Mutations in a nanobody designed against a Halobacterium polyketide cyclase / dehydrase and lipid transport protein

The nanobody covers a surface of this Halobacterium protein formed by a helix and several neighboring loops. The helix presents aromatic, aliphatic and basic side chains, while the loops offer further nonpolar groups and exposed backbone. All structures are models, and computation alone decides whether a mutation strengthens, weakens or maintains binding.

Target sequence: MRDVERTRRVRGTPAEVLRLLSPTTVVDWEGSFDVFDVDADGDDTVVTAGGTGVKLRLRFVELDDGYRYEQVGGGGPFEEMTTRLRVTAEDEGARVTAASSVAFGSPVPFADRVAAWKRGGELDRLLDRIDAET

Starting nanobody: QVQLVETGGGLVQPGGSLRLSCTASGFNFSNQIMTWYRQAPGKQRELVAVIIPTGDETNYTDSVRGRFTISRDNTKNMVYLQMNSLKPEDTAVYYCNVFSSDSWGQGTQVTVSS

Residues are numbered sequentially along each chain, without an antibody numbering scheme. Each mutant is made from, and compared with, the best design so far, called the baseline.

Changing glutamate 57 to arginine in CDR2 raises predicted affinity sharply. Glu57 forms a salt bridge with target Arg113 and lies against target Trp117, whereas Arg57 keeps only the tryptophan contact. Arginine can stack favorably on an aromatic ring, but the contacts alone do not explain why giving up the salt bridge helps. This mutant becomes the baseline.

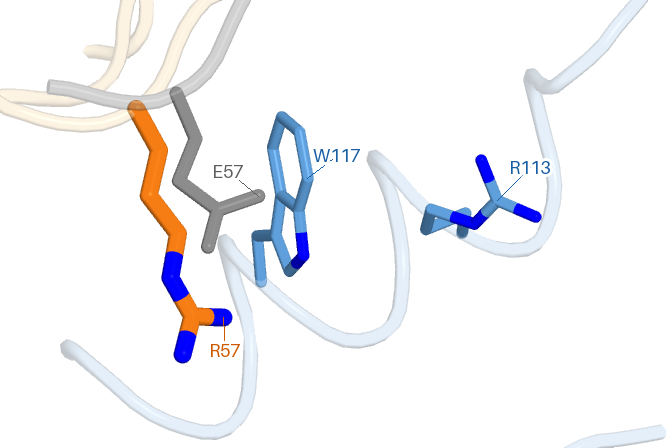
Glutamate 57 to arginine beside target Arg113 and Trp117, with the old side chain gray, the new one orange and target residues blue. These views use one predicted model apiece and draw its polar contacts as dashes; the text follows the consensus of the predictions, so the two can differ.

Asparagine 31 to alanine in CDR1, with isoleucine 52 to methionine in CDR2, is computed to be strongly unfavorable. In the baseline, Asn31 hydrogen-bonds to the backbone of target Gly31 and rests against target Arg125, while Ile52 meets target Trp117. Alanine cannot make that side-chain bond, and methionine is longer and more flexible than isoleucine. The mutant has no reliable binding mode, and the two effects cannot be separated.

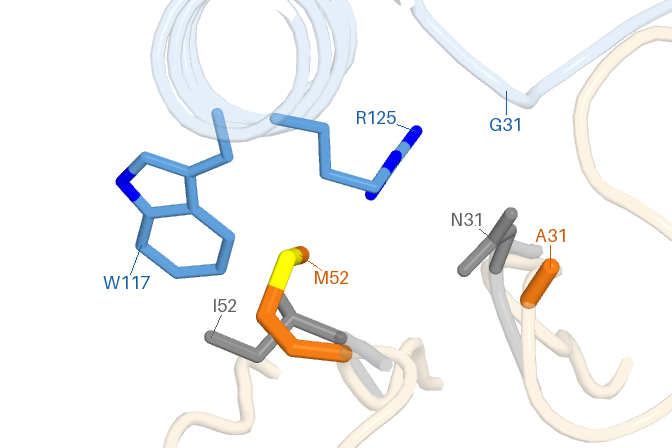
Asparagine 31 to alanine and isoleucine 52 to methionine, with target Gly31, Trp117 and Arg125.

With isoleucine 52 to arginine alone, predicted affinity falls steeply. Arg52 still touches target Trp117. Elsewhere, binder Val50, Phe99 and Ser100 pick up target Trp117, Ala115 and Phe104, respectively, but Ser100 loses its hydrogen bond to the backbone of target Pro77. The long, charged side chain may unsettle the fit, and Ile52 stays.

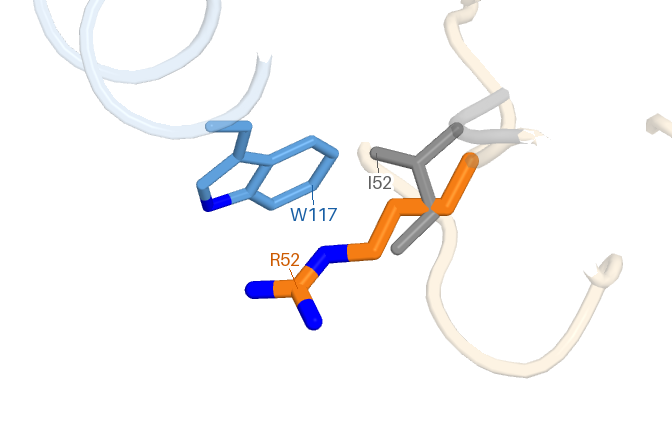
Isoleucine 52 to arginine beside target Trp117.

Asparagine 59 to threonine, in CDR2, outperforms the baseline in silico. Both residues sit against target Phe110 and Trp117, but threonine adds a hydrogen bond to target Arg113. Its methyl and hydroxyl groups plausibly suit this meeting of aromatic and charged surfaces, even though binder Val50 loses contact with Phe110. Thr59 joins Arg57 in the baseline.

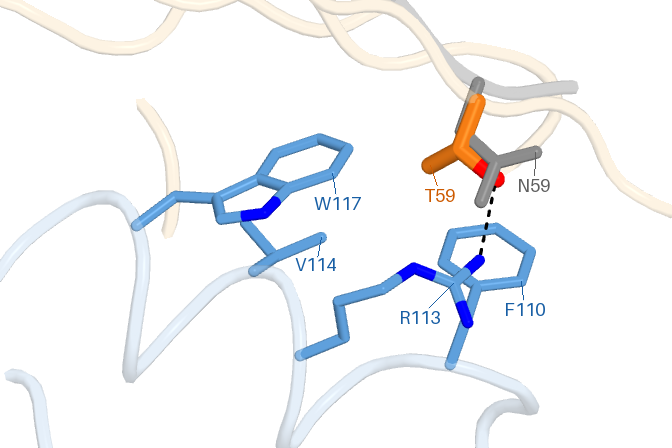
Asparagine 59 to threonine among target Phe110, Arg113, Val114 and Trp117.

Predicted affinity drops markedly for phenylalanine 27 to glutamate in CDR1 combined with serine 100 to lysine in CDR3. Phe27 only grazes target Gly51 and Thr52, while Glu27 brings a negative charge near target Asp34. Lys100 remains against target Pro77 without serine's hydrogen bond, and binder Ser101 loses its bond to the Thr52 backbone. Both repulsion and lost bonds could contribute, and neither mutation is kept.

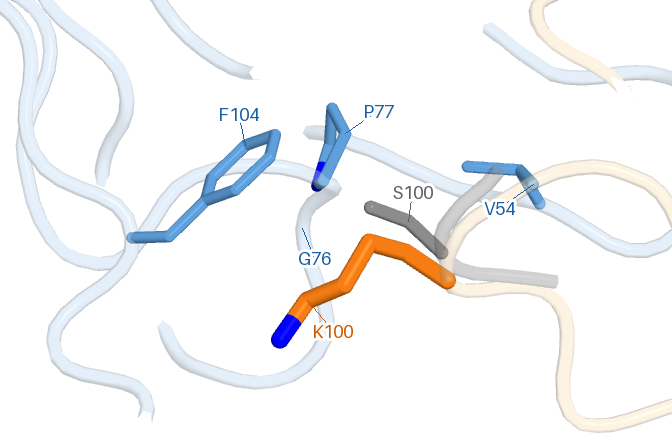
Serine 100 to lysine near target Val54, Gly76, Pro77 and Phe104.

Isoleucine 52 to arginine, now alongside Thr59, underperforms by a wide margin in silico. Where isoleucine rests on target Trp117, the arginine mutant cannot be placed on the target with confidence. This is consistent with a preference for a compact nonpolar residue here.

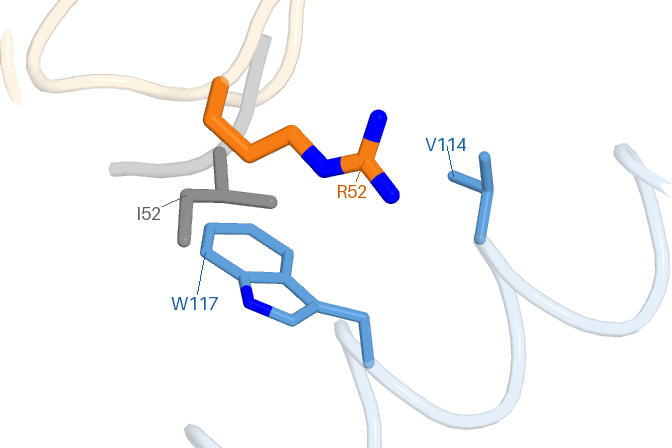
Isoleucine 52 to arginine near target Val114 and Trp117.

Replacing asparagine 31 with glycine is computed to be highly unfavorable. Glycine removes the amide that bonds to target Gly31 and lies against Arg125, and it also loosens the CDR1 backbone. No dependable complex emerges, suggesting that Asn31 helps anchor this loop.

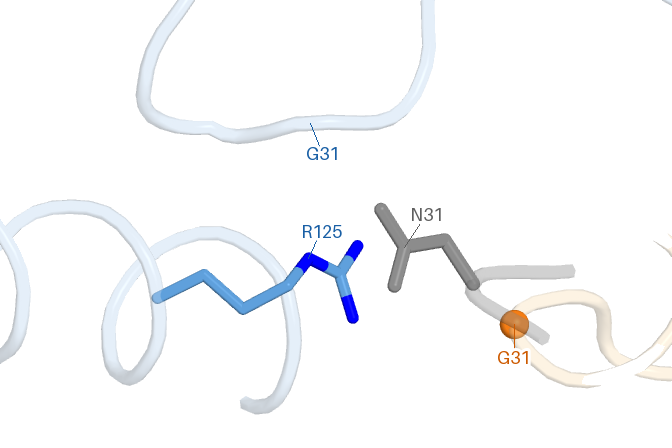
Asparagine 31 to glycine beside target Gly31 and Arg125.

Predicted affinity rises with serine 100 to methionine and aspartate 102 to glutamine, both in CDR3. Met100 gives up the hydrogen bond to target Pro77 but spreads across a nonpolar patch of Pro77, Phe78, Phe104 and Ala115. Residue 102 merely brushes target Gly53 before and after. Hydrophobic packing by methionine is a plausible explanation, although removing aspartate's charge may also matter. Both mutations enter the baseline.

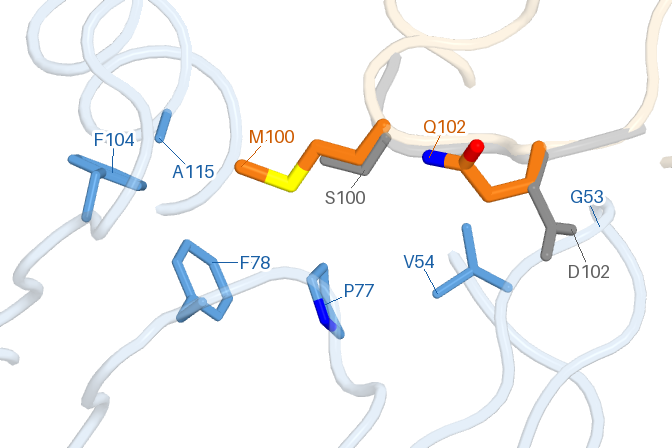
Serine 100 to methionine and aspartate 102 to glutamine, with target Gly53, Pro77, Phe78, Phe104 and Ala115.

On this baseline, isoleucine 52 to arginine lowers predicted affinity, though less severely than before. Both side chains contact target Trp117, so the contacts leave the loss unexplained. Ile52 is retained.

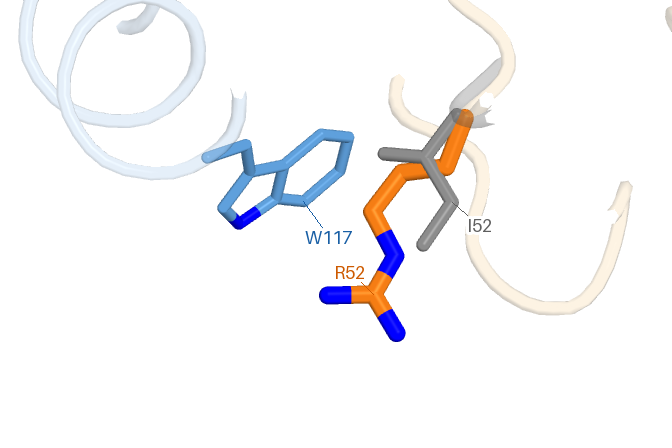
Isoleucine 52 to arginine next to target Trp117.

Glutamine 32 to tyrosine in CDR1, paired with threonine 58 to arginine in CDR2, greatly underperforms in silico. Tyr32 preserves the hydrogen bond to the backbone of target Ser32 and adds packing against Ser32 and Thr52. Thr58 skims target Trp117, while Arg58 finds no stable partner. Binder Asn31 gains a backbone hydrogen bond to target Arg125 but packs against Gly31 no longer, and binder Ser101 parts from target Gly53. The bulky ring may displace its neighbors, but neither mutation is tested alone, and both are dropped.

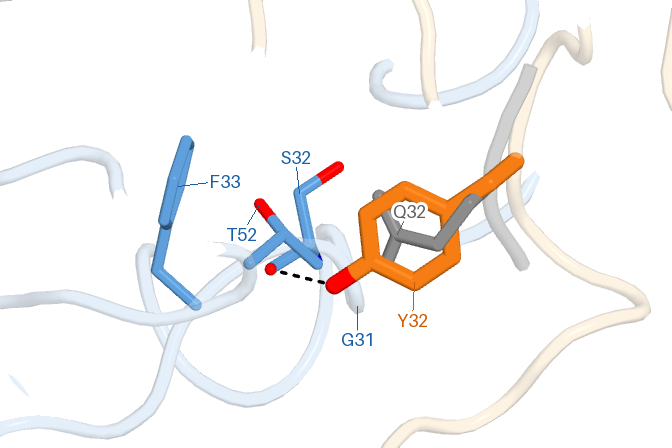
Glutamine 32 to tyrosine with target Gly31, Ser32, Phe33 and Thr52.

Phenylalanine 99 to proline, in CDR3, causes a large fall in predicted affinity. Phe99 covers Val114 and Ala115 on the target helix, and the mutant yields no trustworthy pose. Proline both removes the aromatic ring and constrains the backbone, either of which could disrupt the loop's fit.

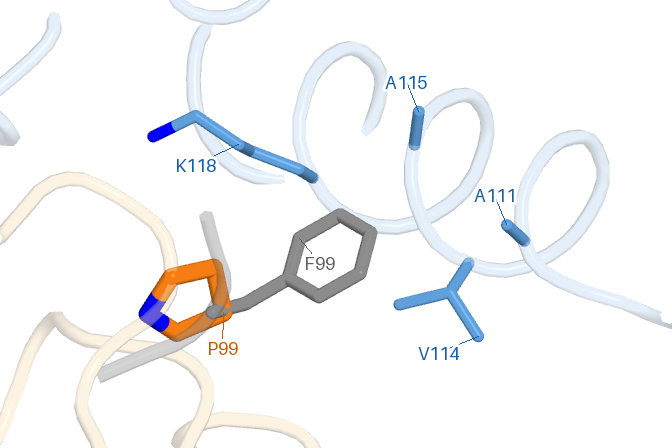
Phenylalanine 99 to proline, laid onto the earlier design's pose, with target Ala111, Val114, Ala115 and Lys118.

The combination of arginine 57 to tyrosine and, in CDR3, serine 103 to arginine is computed to be very unfavorable. In the baseline, Arg57 lies on target Trp117 and Ser103 has only marginal contact with target Gly53. The mutant's placement is uncertain, so the loss cannot be traced to either site, and the baseline stands.

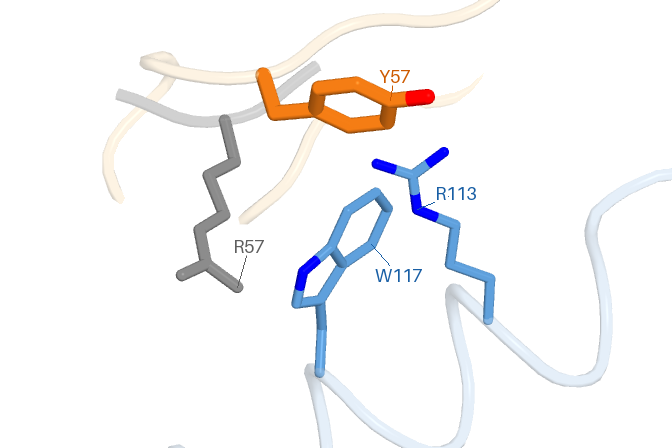
Arginine 57 to tyrosine near target Arg113 and Trp117.

Shortening glutamine 32 to asparagine reduces predicted affinity. Asn32 just grazes target Ser32 and Thr52, apparently too short to make glutamine's hydrogen bond to the Ser32 backbone. Binder Ser101 also loses target Gly53. A new backbone hydrogen bond from binder Asn31 to target Arg125, and renewed contact between binder Val50 and target Phe110, do not compensate.

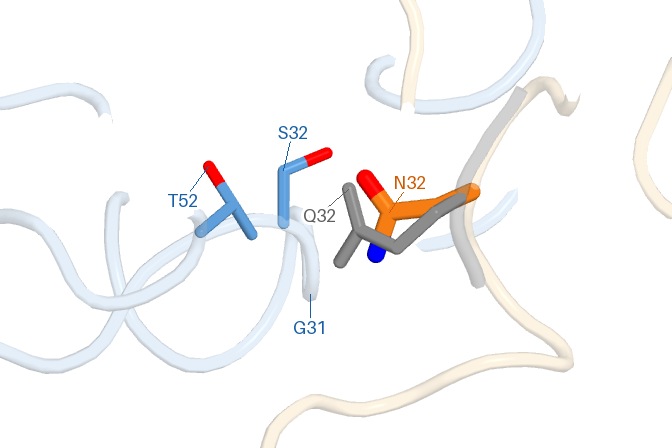
Glutamine 32 to asparagine with target Gly31, Ser32 and Thr52.

Asparagine 31 to aspartate underperforms heavily in silico. Aspartate has a similar shape but lacks the amide donor, and it makes only slight contact with target Arg125 despite their opposite charges. The bond to target Gly31 disappears, as does that between binder Gln32 and target Ser32, although binder Val50 regains target Phe110. Together with the glycine result, this suggests that the amide itself matters.

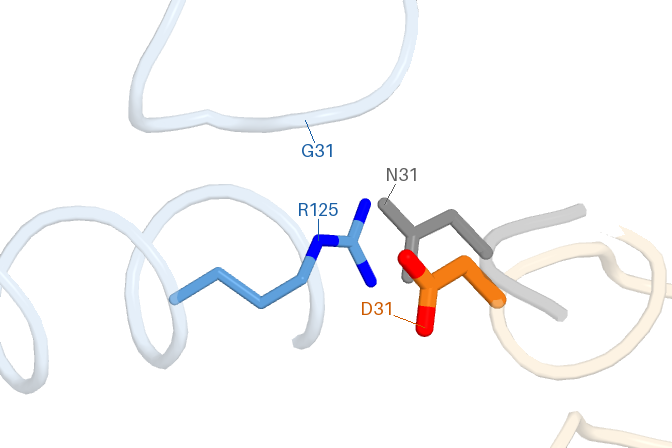
Asparagine 31 to aspartate beside target Gly31 and Arg125.

Predicted affinity falls far below the baseline with valine 50 to threonine in CDR2 and valine 98 to leucine in CDR3. Val50 sits against target Val114, while Val98 hardly reaches target Thr52. Threonine introduces a hydroxyl at a nonpolar contact and leucine adds bulk, but with no convincing model of the complex, the cause remains open.

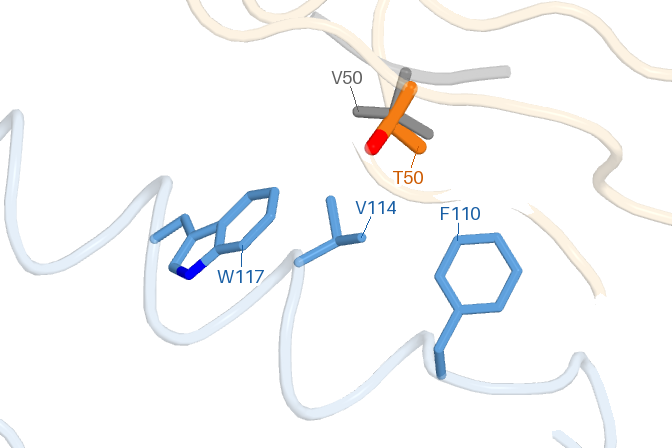
Valine 50 to threonine near target Phe110, Val114 and Trp117.

The best design carries glutamate 57 to arginine, asparagine 59 to threonine, serine 100 to methionine and aspartate 102 to glutamine. Its predicted affinity is far above that of the starting nanobody, and its interface is modeled with confidence.

Final nanobody: QVQLVETGGGLVQPGGSLRLSCTASGFNFSNQIMTWYRQAPGKQRELVAVIIPTGDRTTYTDSVRGRFTISRDNTKNMVYLQMNSLKPEDTAVYYCNVFMSQSWGQGTQVTVSS

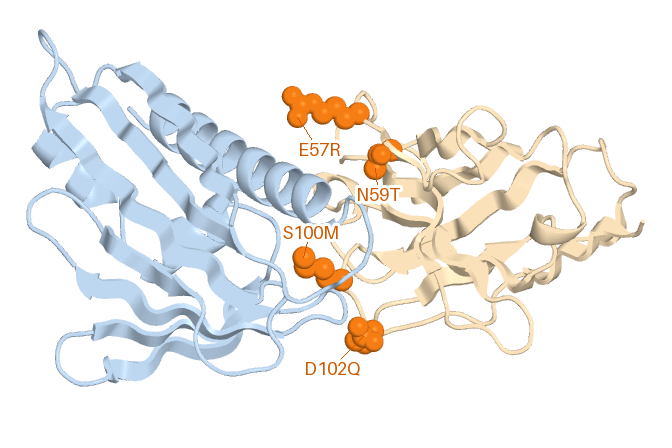
The final complex, with the target pale blue, the binder pale orange and side chains that differ from the start as orange spheres.

Along the target's helix and adjoining loop, the predictions favor mostly nonpolar cover: binder Ile33, Val50 and Phe99 on Val114, Ile52 on Trp117, and framework Leu47 and Thr61 on Phe110. At CDR2 they favor arginine 57 against Trp117 and a small hydroxyl-bearing residue at 59 that reaches Arg113. In CDR3 they favor a flexible hydrophobic residue at 100, accompanied by glutamine 102, to cover Pro77, Phe78 and Phe104. The target's exposed loop backbone is best served by Asn31 and Gln32 at their present lengths, with Ser101 bonding to Thr52.

The predictions argue against arginine at 52, proline at 99, a shorter side chain at 32 and loss of the amide at 31. An acidic residue near target Asp34 is also suspect, though seen only in a paired mutant. Opposite charge alone is a poor guide here, since neither Glu57 near Arg113 nor Asp31 near Arg125 is computed to be the preferred residue.